Researcher: The target is a beta/gamma crystallin domain-containing protein from Streptomyces, possibly just one domain of it, and the site lies mostly on its strands.

Target sequence: MARRLTRPAEDRRAFVIDHVECRGGENFLKIWSHSDGRDSVDCYANRGRTDFGGWWVDRISTGNNDLIYYDENGDSVKIERWHDITFPNRPPKVTAIEIL

Starting nanobody, numbered sequentially rather than by an antibody scheme: EVQLVESGGGLVEAGGSLRLSCVASGLDFDDYNMAWFRQVPGQEREFVSHISWSGVLTYYADSVKGRFTISRDNAKNAMYLQMNELKPDDTAVYYCAAKEIIDYRYLGRRNDYFWGQGTQVTVSS

The two are predicted to dock like this:
Amino acid sequence: MARRLTRPAEDRRAFVIDHVECRGGENFLKIWSHSDGRDSVDCYANRGRTDFGGWWVDRISTGNNDLIYYDENGDSVKIERWHDITFPNRPPKVTAIEIL
Amino acid sequence: EVQLVESGGGLVEAGGSLRLSCVASGLDFDDYNMAWFRQVPGQEREFVSHISWSGVLTYYADSVKGRFTISRDNAKNAMYLQMNELKPDDTAVYYCAAKEIIDYRYLGRRNDYFWGQGTQVTVSS
Repeated sequence: MARRLTRPAEDRRAFVIDHVECRGGENFLKIWSHSDGRDSVDCYANRGRTDFGGWWVDRISTGNNDLIYYDENGDSVKIERWHDITFPNRPPKVTAIEIL
Repeated sequence: EVQLVESGGGLVEAGGSLRLSCVASGLDFDDYNMAWFRQVPGQEREFVSHISWSGVLTYYADSVKGRFTISRDNAKNAMYLQMNELKPDDTAVYYCAAKEIIDYRYLGRRNDYFWGQGTQVTVSS
């Protein structure tokens, strides 16, 4: 898999996902992740994509969103809406995410 | 049966251009991320470029960034590599590769690339 992400292009098909406040939004895509001893919880809405920075993902709640995430090994994984998935043993190191 | 067939290789002078094509059959092309790799005899395959199933995400090895452009046409089941400003160091067999998007219920199953047979690119100085 590529070691370096291309910056999002001004392609008409390339949408930038909305990074939103998690408060009050059960419909949001919610991702729990960690890197270098820090934890993060991030929420997203609306069709689009973003780099995720190679953080280790511990849990994903898709809310009202169909998700594809991209890992550092070149694999892409689809999780449809209304699922809550925990990765207790081998959290993926996620480089990008996309809401369909 | 999945088949990936590369074409467009050949001999070109340094500074020239080539366009590689990869046509896929036996798969639902829209469900696959696609990539180009290259290999010089006696060396491991080297990643060149990757394009996501929709074409929205692209990645390039540092050695080719700015000179190579990956694209795909899902209506034609095809992926392309436009190679500009070619250098002798770009000489290699170029392989088309395909990897299916995994449904989360099948995490932990092996998900290997399908590979084409390769096309030779030779860049003379």

How do they meet?

Modeller: The binder's CDR2 rests on target R49, I68, Y70 and L100, while CDR3 pairs backbone to backbone with target S76 and K78. All structures and outcomes here are computed predictions, untested by experiment. Each step mutates the incumbent, the best design so far.

Researcher: What comes of N to W at position 33, T to P at position 58 and L to G at position 107?

Modeller: Predicted affinity falls sharply. Binder N33 hydrogen-bonds to target S76, and binder L107 leans on target V77, while T58 has no stable contact. The variant cannot be placed reliably, so disruption of those contacts is only an inference.

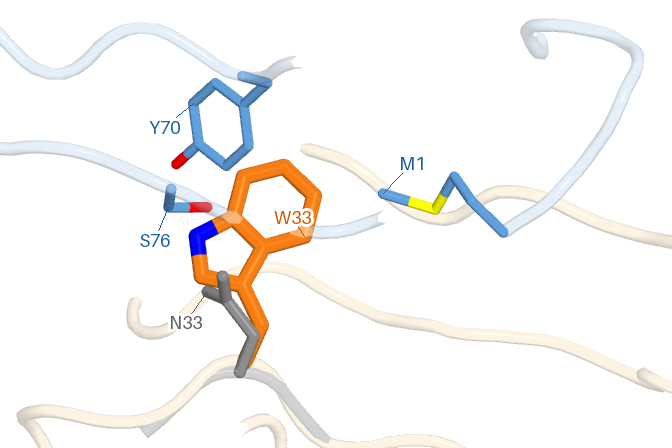
N to W at position 33, overlaid on the earlier pose, with the old side chain gray, the new orange, and target Y70 and S76 blue. In every panel, a dashed line is a polar contact in that particular model; only those that persist from model to model count as bonds in the text.

Researcher: And L to D at position 57 with D to E at position 103?

Modeller: The pair is predicted to be very harmful, leaving no dependable pose. Binder L57 lies against target R49 and Y70, where aspartate may be too small and polar. At binder 103, glutamate keeps the charge that sits near target E80.

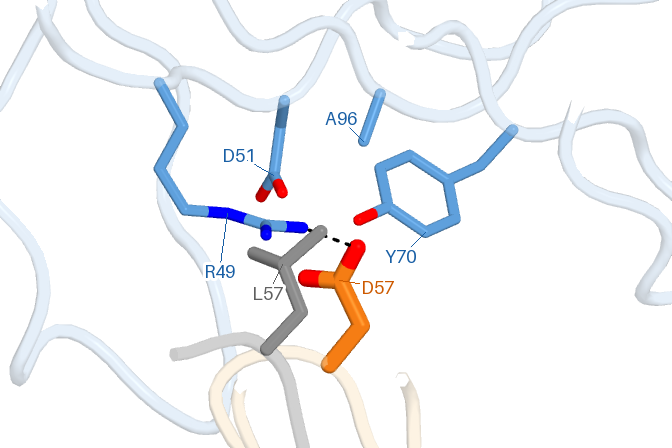
L to D at position 57, with target R49 and Y70.

Researcher: What about L to M at position 57 and Y to V at position 59?

Modeller: They are expected to reduce affinity, and the pose is uncertain. Flexible methionine may fit target R49 and Y70 less well than leucine, though binder Y59 also grazes target T95 and A96.

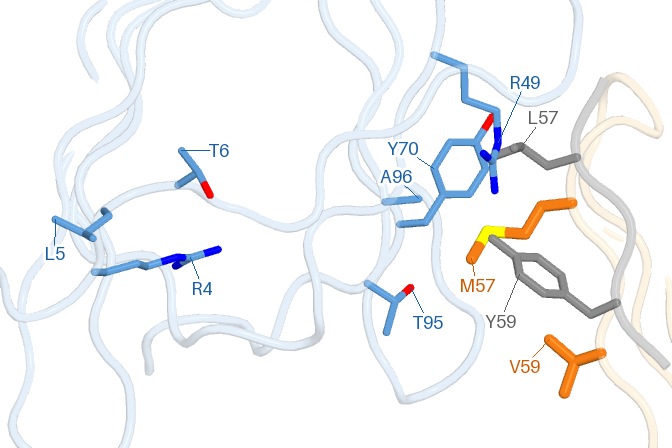
L to M at position 57 and Y to V at position 59, with target R49, Y70 and A96.

Researcher: In CDR3, I to M at position 102 and Y to W at position 104?

Modeller: Predicted affinity rises, making this the incumbent. Both keep their backbone pairing, though M102 gives up packing against target D75 and V77. W104 loses tyrosine's hydrogen bond to target H83, but its larger ring may cover target I79, H83 and I85 better. Binder R105 gains a salt bridge to target E80, while binder V56 loses a backbone hydrogen bond to target R49.

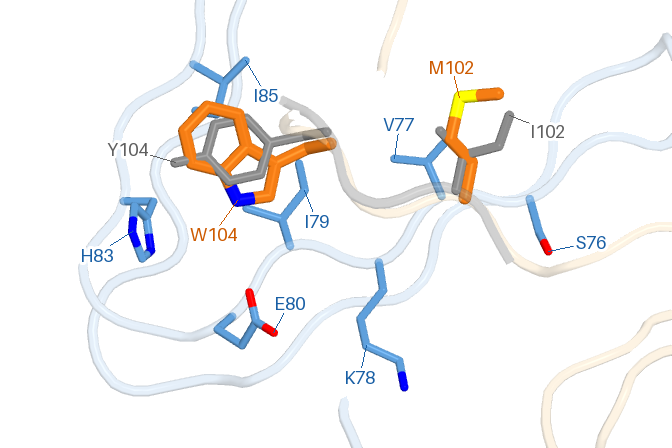
I to M at position 102 and Y to W at position 104, with target V77, I79, H83 and I85.

Researcher: N to T at position 33, with Y to L at position 59?

Modeller: This step is predicted to be harmful. T33 keeps the hydrogen bond to target S76, and binder R105 adds one to target H83. L59 loses only a faint touch on target T95 and A96, so the contacts explain little.

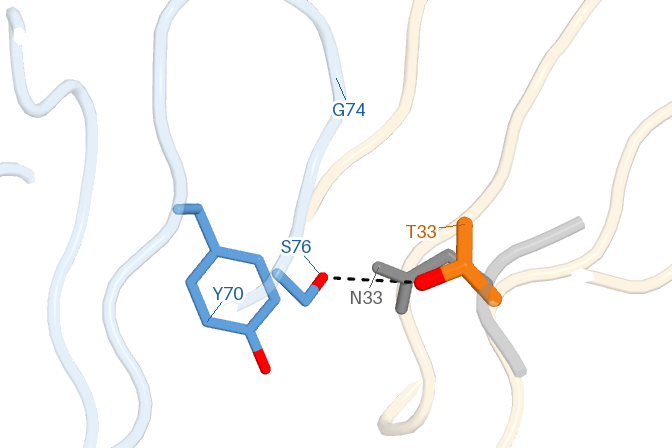
N to T at position 33, with target S76.

Researcher: How do D to K at position 103 and R to L at position 105 fare?

Modeller: Predicted affinity falls steeply, with no trustworthy pose. Lysine removes a like charge near target E80, but leucine cannot keep arginine's salt bridge to it, which may matter more.

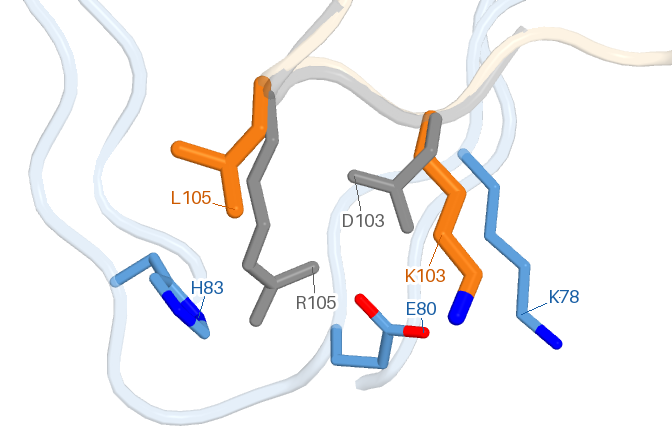
D to K at position 103 and R to L at position 105, with target E80.

Researcher: Take S to R at position 54, L to F at position 57 and W to Y at position 104.

Modeller: These are expected to reduce affinity greatly, and placement is unresolved. Binder S54 only brushes target E98. Phenylalanine might crowd target R49 and Y70, and tyrosine offers less surface to target I79 and I85.

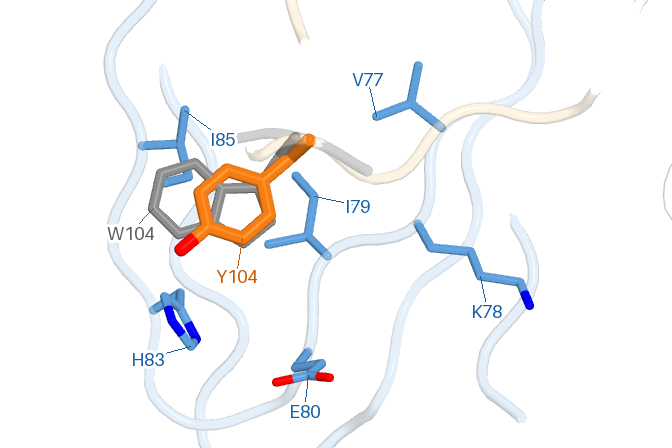
W to Y at position 104, with target I79, H83 and I85.

Researcher: D to E at position 30 and S to L at position 52?

Modeller: They are predicted to be harmless, without displacing the incumbent. Position 30 makes no lasting contact, and L52, like serine, touches target Y70. Binder H50 and Y59 gain contacts with that ring as binder W53 and L57 lose theirs, perhaps an even trade.

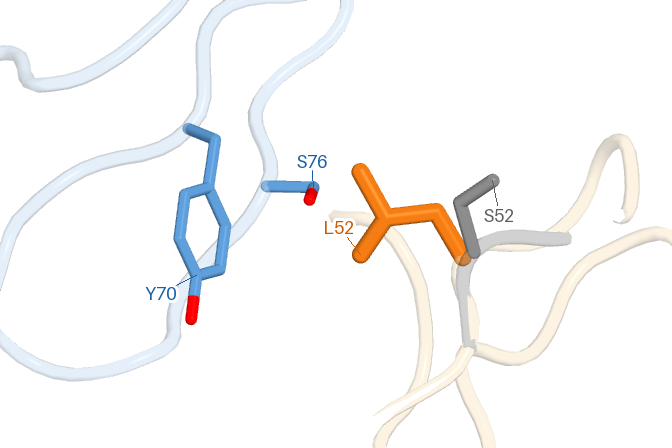
S to L at position 52 beside target Y70, with the old binder overlaid on the new pose.

Researcher: What of D to Y at position 28, S to T at position 52 and R to W at position 105?

Modeller: Predicted affinity falls a long way, and no clear pose emerges. Binder D28 has no regular partner. Threonine's branch may sit badly against target Y70, and tryptophan lacks the charge to pair with target E80.

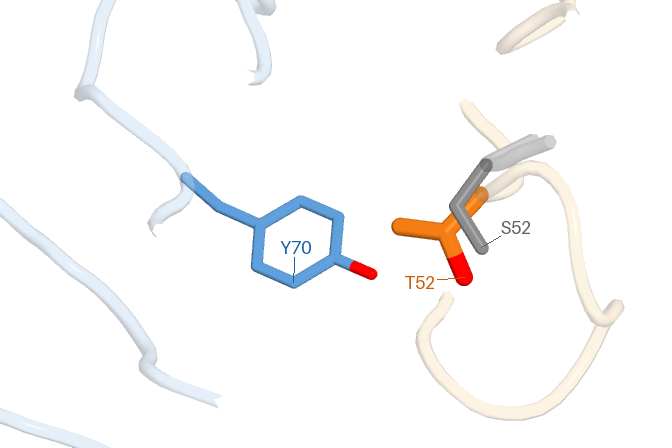
S to T at position 52, with target Y70.

Researcher: Then S to E at position 54, T to I at position 58 and Y to R at position 59?

Modeller: Together they are expected to enhance affinity, and all enter the incumbent. The contacts hardly say why: E54 brings a like charge near target E98, and neither I58 nor R59 steadily engages the target. Binder R105 gains a hydrogen bond to target H83, but that also appears in an earlier losing variant.

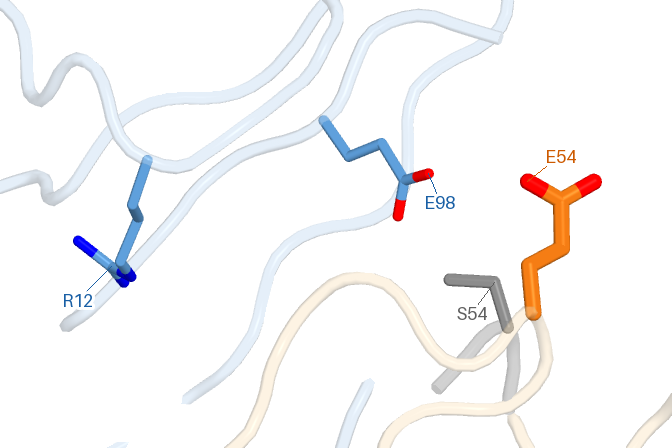
S to E at position 54, with target R12 and E98.

Researcher: I to L at position 101, D to Q at position 103 and L to F at position 107?

Modeller: That set is predicted to be severely harmful, with no settled pose. Binder I101 and L107 meet target V77, and L107 also reaches target F87. Reshaping this hydrophobic patch may outweigh any relief of repulsion near target E80.

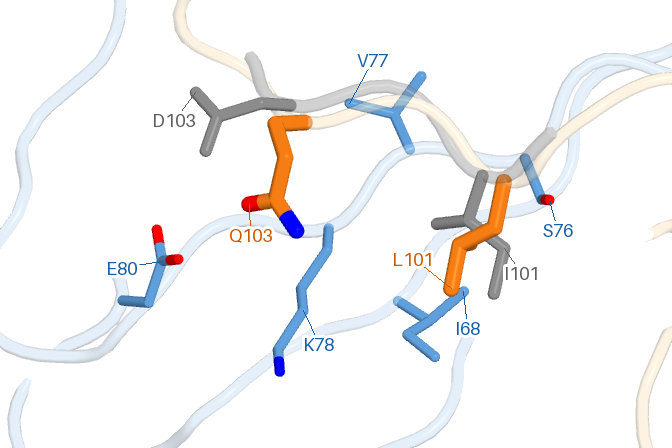
I to L at position 101 and D to Q at position 103, with target V77 and E80.

Researcher: And K to S at position 99 with R to T at position 105?

Modeller: Predicted affinity falls heavily. The pose is unreliable, but short neutral side chains cannot replace the salt bridges from binder K99 to target D75 and binder R105 to target E80.

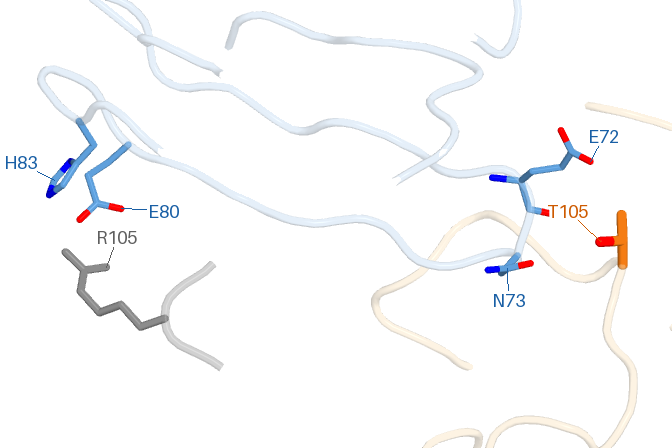
R to T at position 105, overlaid on the earlier pose near target E80 and H83.

Researcher: What follows from L to I at position 57 and M to I at position 102?

Modeller: Predicted affinity holds about level, so the incumbent stays. I57 adds target A96 to its contacts, I102 regains target D75 and V77, and binder W104 now rests against target K78. Binder L107 leaves target F87, possibly offsetting this.

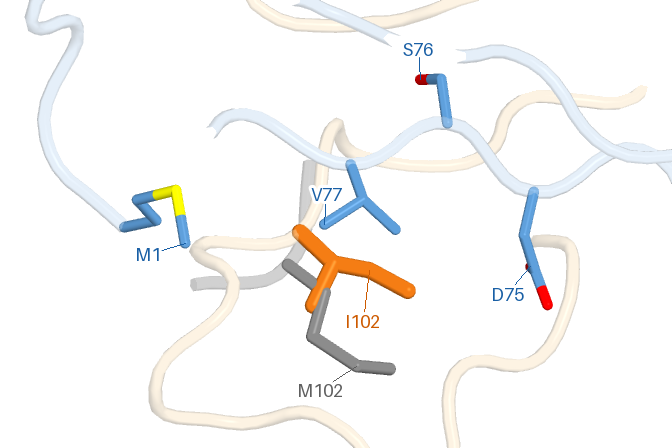
M to I at position 102, with target D75 and V77.

Researcher: Consider W to F at position 53, K to Y at position 99 and D to E at position 103.

Modeller: These mutations are expected to reduce affinity markedly, and the binder's placement is unclear. Binder W53 covers target I68 and L100 and hydrogen-bonds to target Y70, a bond phenylalanine's ring cannot make. Tyrosine cannot form the salt bridge to target D75, and position 103 stays acidic.

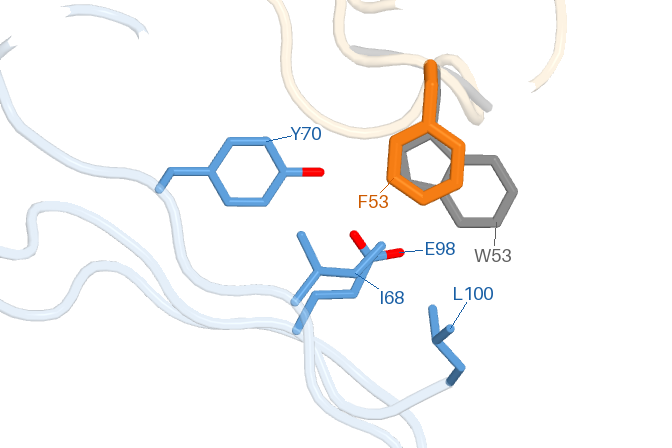
W to F at position 53, overlaid on the earlier pose near target I68, Y70 and L100.

Researcher: V to F at position 56, with L to I at position 57?

Modeller: The pair is predicted to be helpful and joins the incumbent. F56 keeps valine's contact with target R49, and I57 reaches target A96 besides R49 and Y70, while binder L107 leaves target F87. An aromatic face may suit arginine, but F56 is never tried alone.

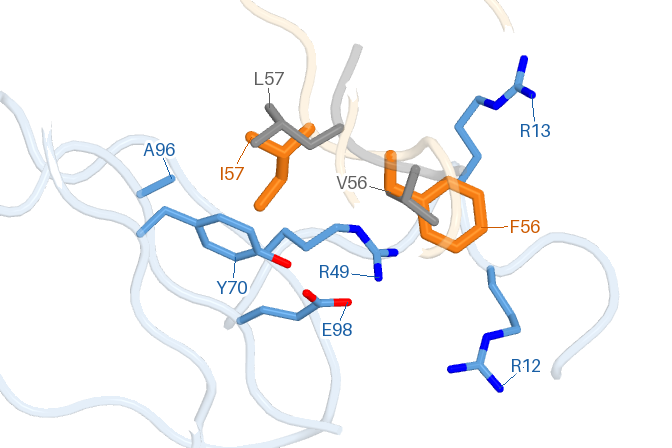
V to F at position 56 and L to I at position 57, with target R49, Y70 and A96.

Researcher: R to S at position 105 and L to Y at position 107?

Modeller: Predicted affinity falls substantially. Serine loses the salt bridge to target E80, and tyrosine contacts target F87 instead of V77. Either could loosen CDR3's hold.

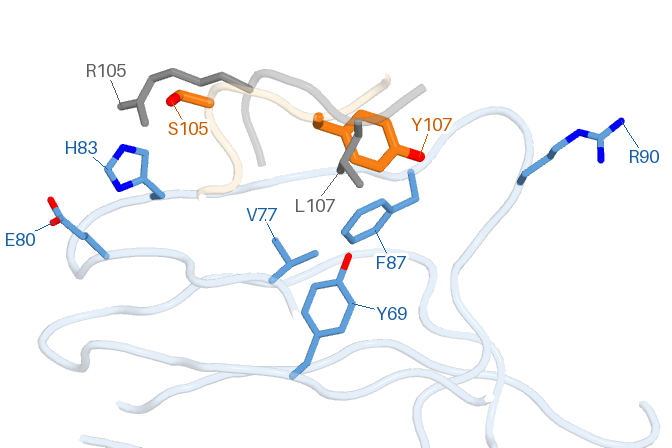
R to S at position 105 and L to Y at position 107, with target V77, E80 and F87.

Researcher: How about E to W at position 54, F to Y at position 56 and D to E at position 103?

Modeller: This step is predicted to be strongly harmful. W54 meets target R7 and P8, while Y56 shifts its packing to target R12 and makes a backbone hydrogen bond to target R49. E103, still near target E80, forms a salt bridge with target K78, as binder D28 does with target R4. These added contacts leave the decline unexplained.

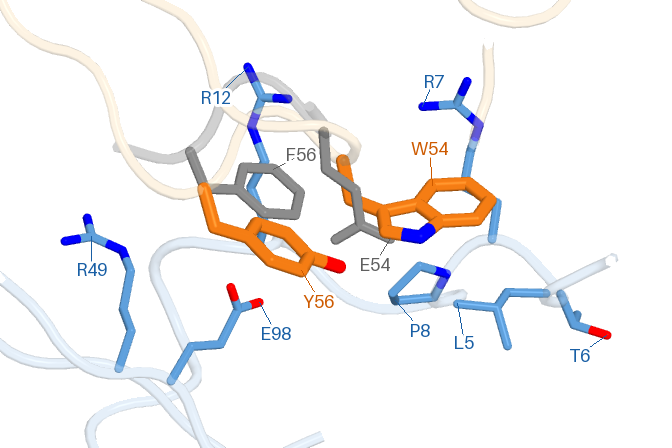
E to W at position 54 and F to Y at position 56, with target R7, P8, R12 and R49.

Researcher: D to F at position 103 and R to G at position 105?

Modeller: They are expected to reduce affinity considerably. F103 trades a like-charge approach for packing against target K78, but G105 loses target E80, and binder W53 loses a hydrogen bond to target E98. Those losses may dominate.

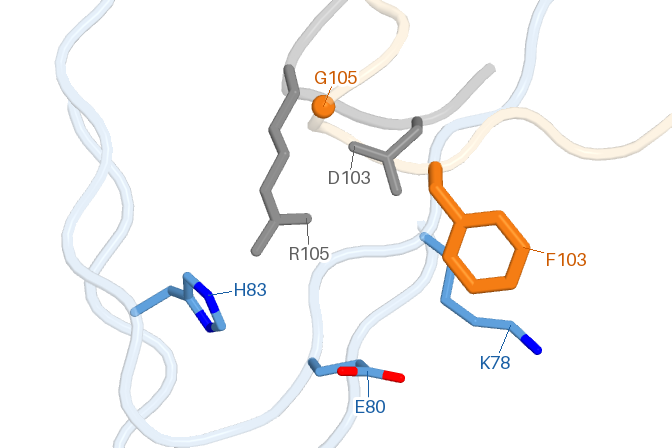
D to F at position 103 and R to G at position 105, with target K78 and E80.

Researcher: And K to N at position 99, R to K at position 105 and Y to F at position 113?

Modeller: Predicted affinity falls sharply, without a credible pose. Asparagine lacks the charge for target D75, and lysine may not reproduce arginine's geometry at target E80. Binder Y113 only skims target N73 and G74.

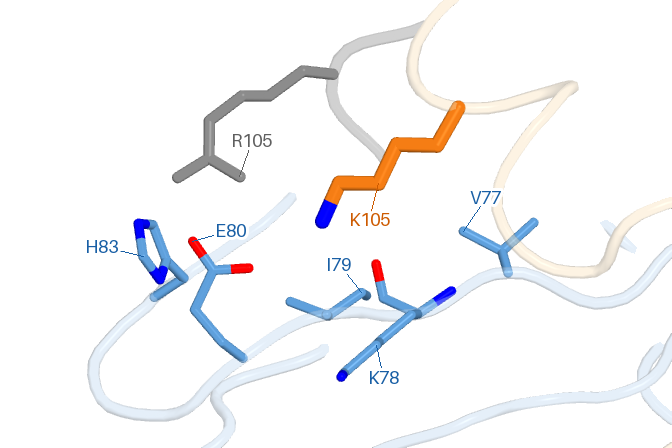
R to K at position 105, overlaid on the earlier pose near target E80.

Researcher: Which design is best overall?

Modeller: The one carrying E54, F56, I57, I58, R59, M102 and W104. Its predicted affinity is far above the start's, with moderate confidence in the interface.

Final sequence: EVQLVESGGGLVEAGGSLRLSCVASGLDFDDYNMAWFRQVPGQEREFVSHISWEGFIIRYADSVKGRFTISRDNAKNAMYLQMNELKPDDTAVYYCAAKEIMDWRYLGRRNDYFWGQGTQVTVSS

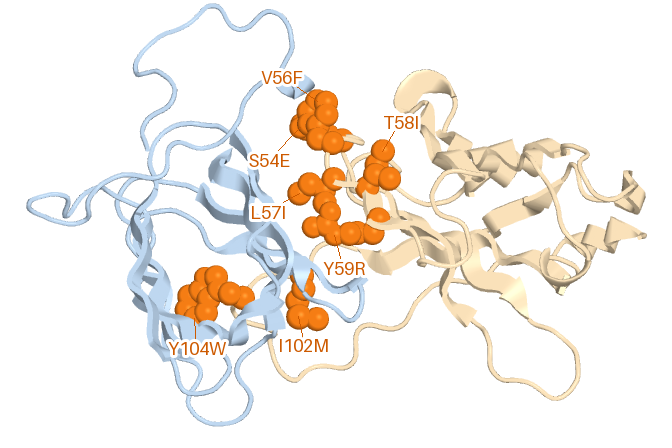
The final complex, with the target pale blue, the binder pale orange and mutated side chains as orange spheres.

Researcher: So what does this target want?

Modeller: The predictions favor a CDR3 that pairs with the backbone of target S76 and K78, lays W104 over target I79, H83 and I85, and keeps L107 on target V77. Methionine or isoleucine appears acceptable at binder 102. Binder K99 and R105 supply positive charges for target D75 and E80. In CDR2, they favor W53 over target I68 and L100, F56 against target R49, and a branched aliphatic residue at 57 beside target Y70.

They disfavor replacing binder K99, D103, R105 or L107, even though D103 sits near a like charge. Every such variant fares far worse, but each carries other mutations, so the role of any single position remains an inference.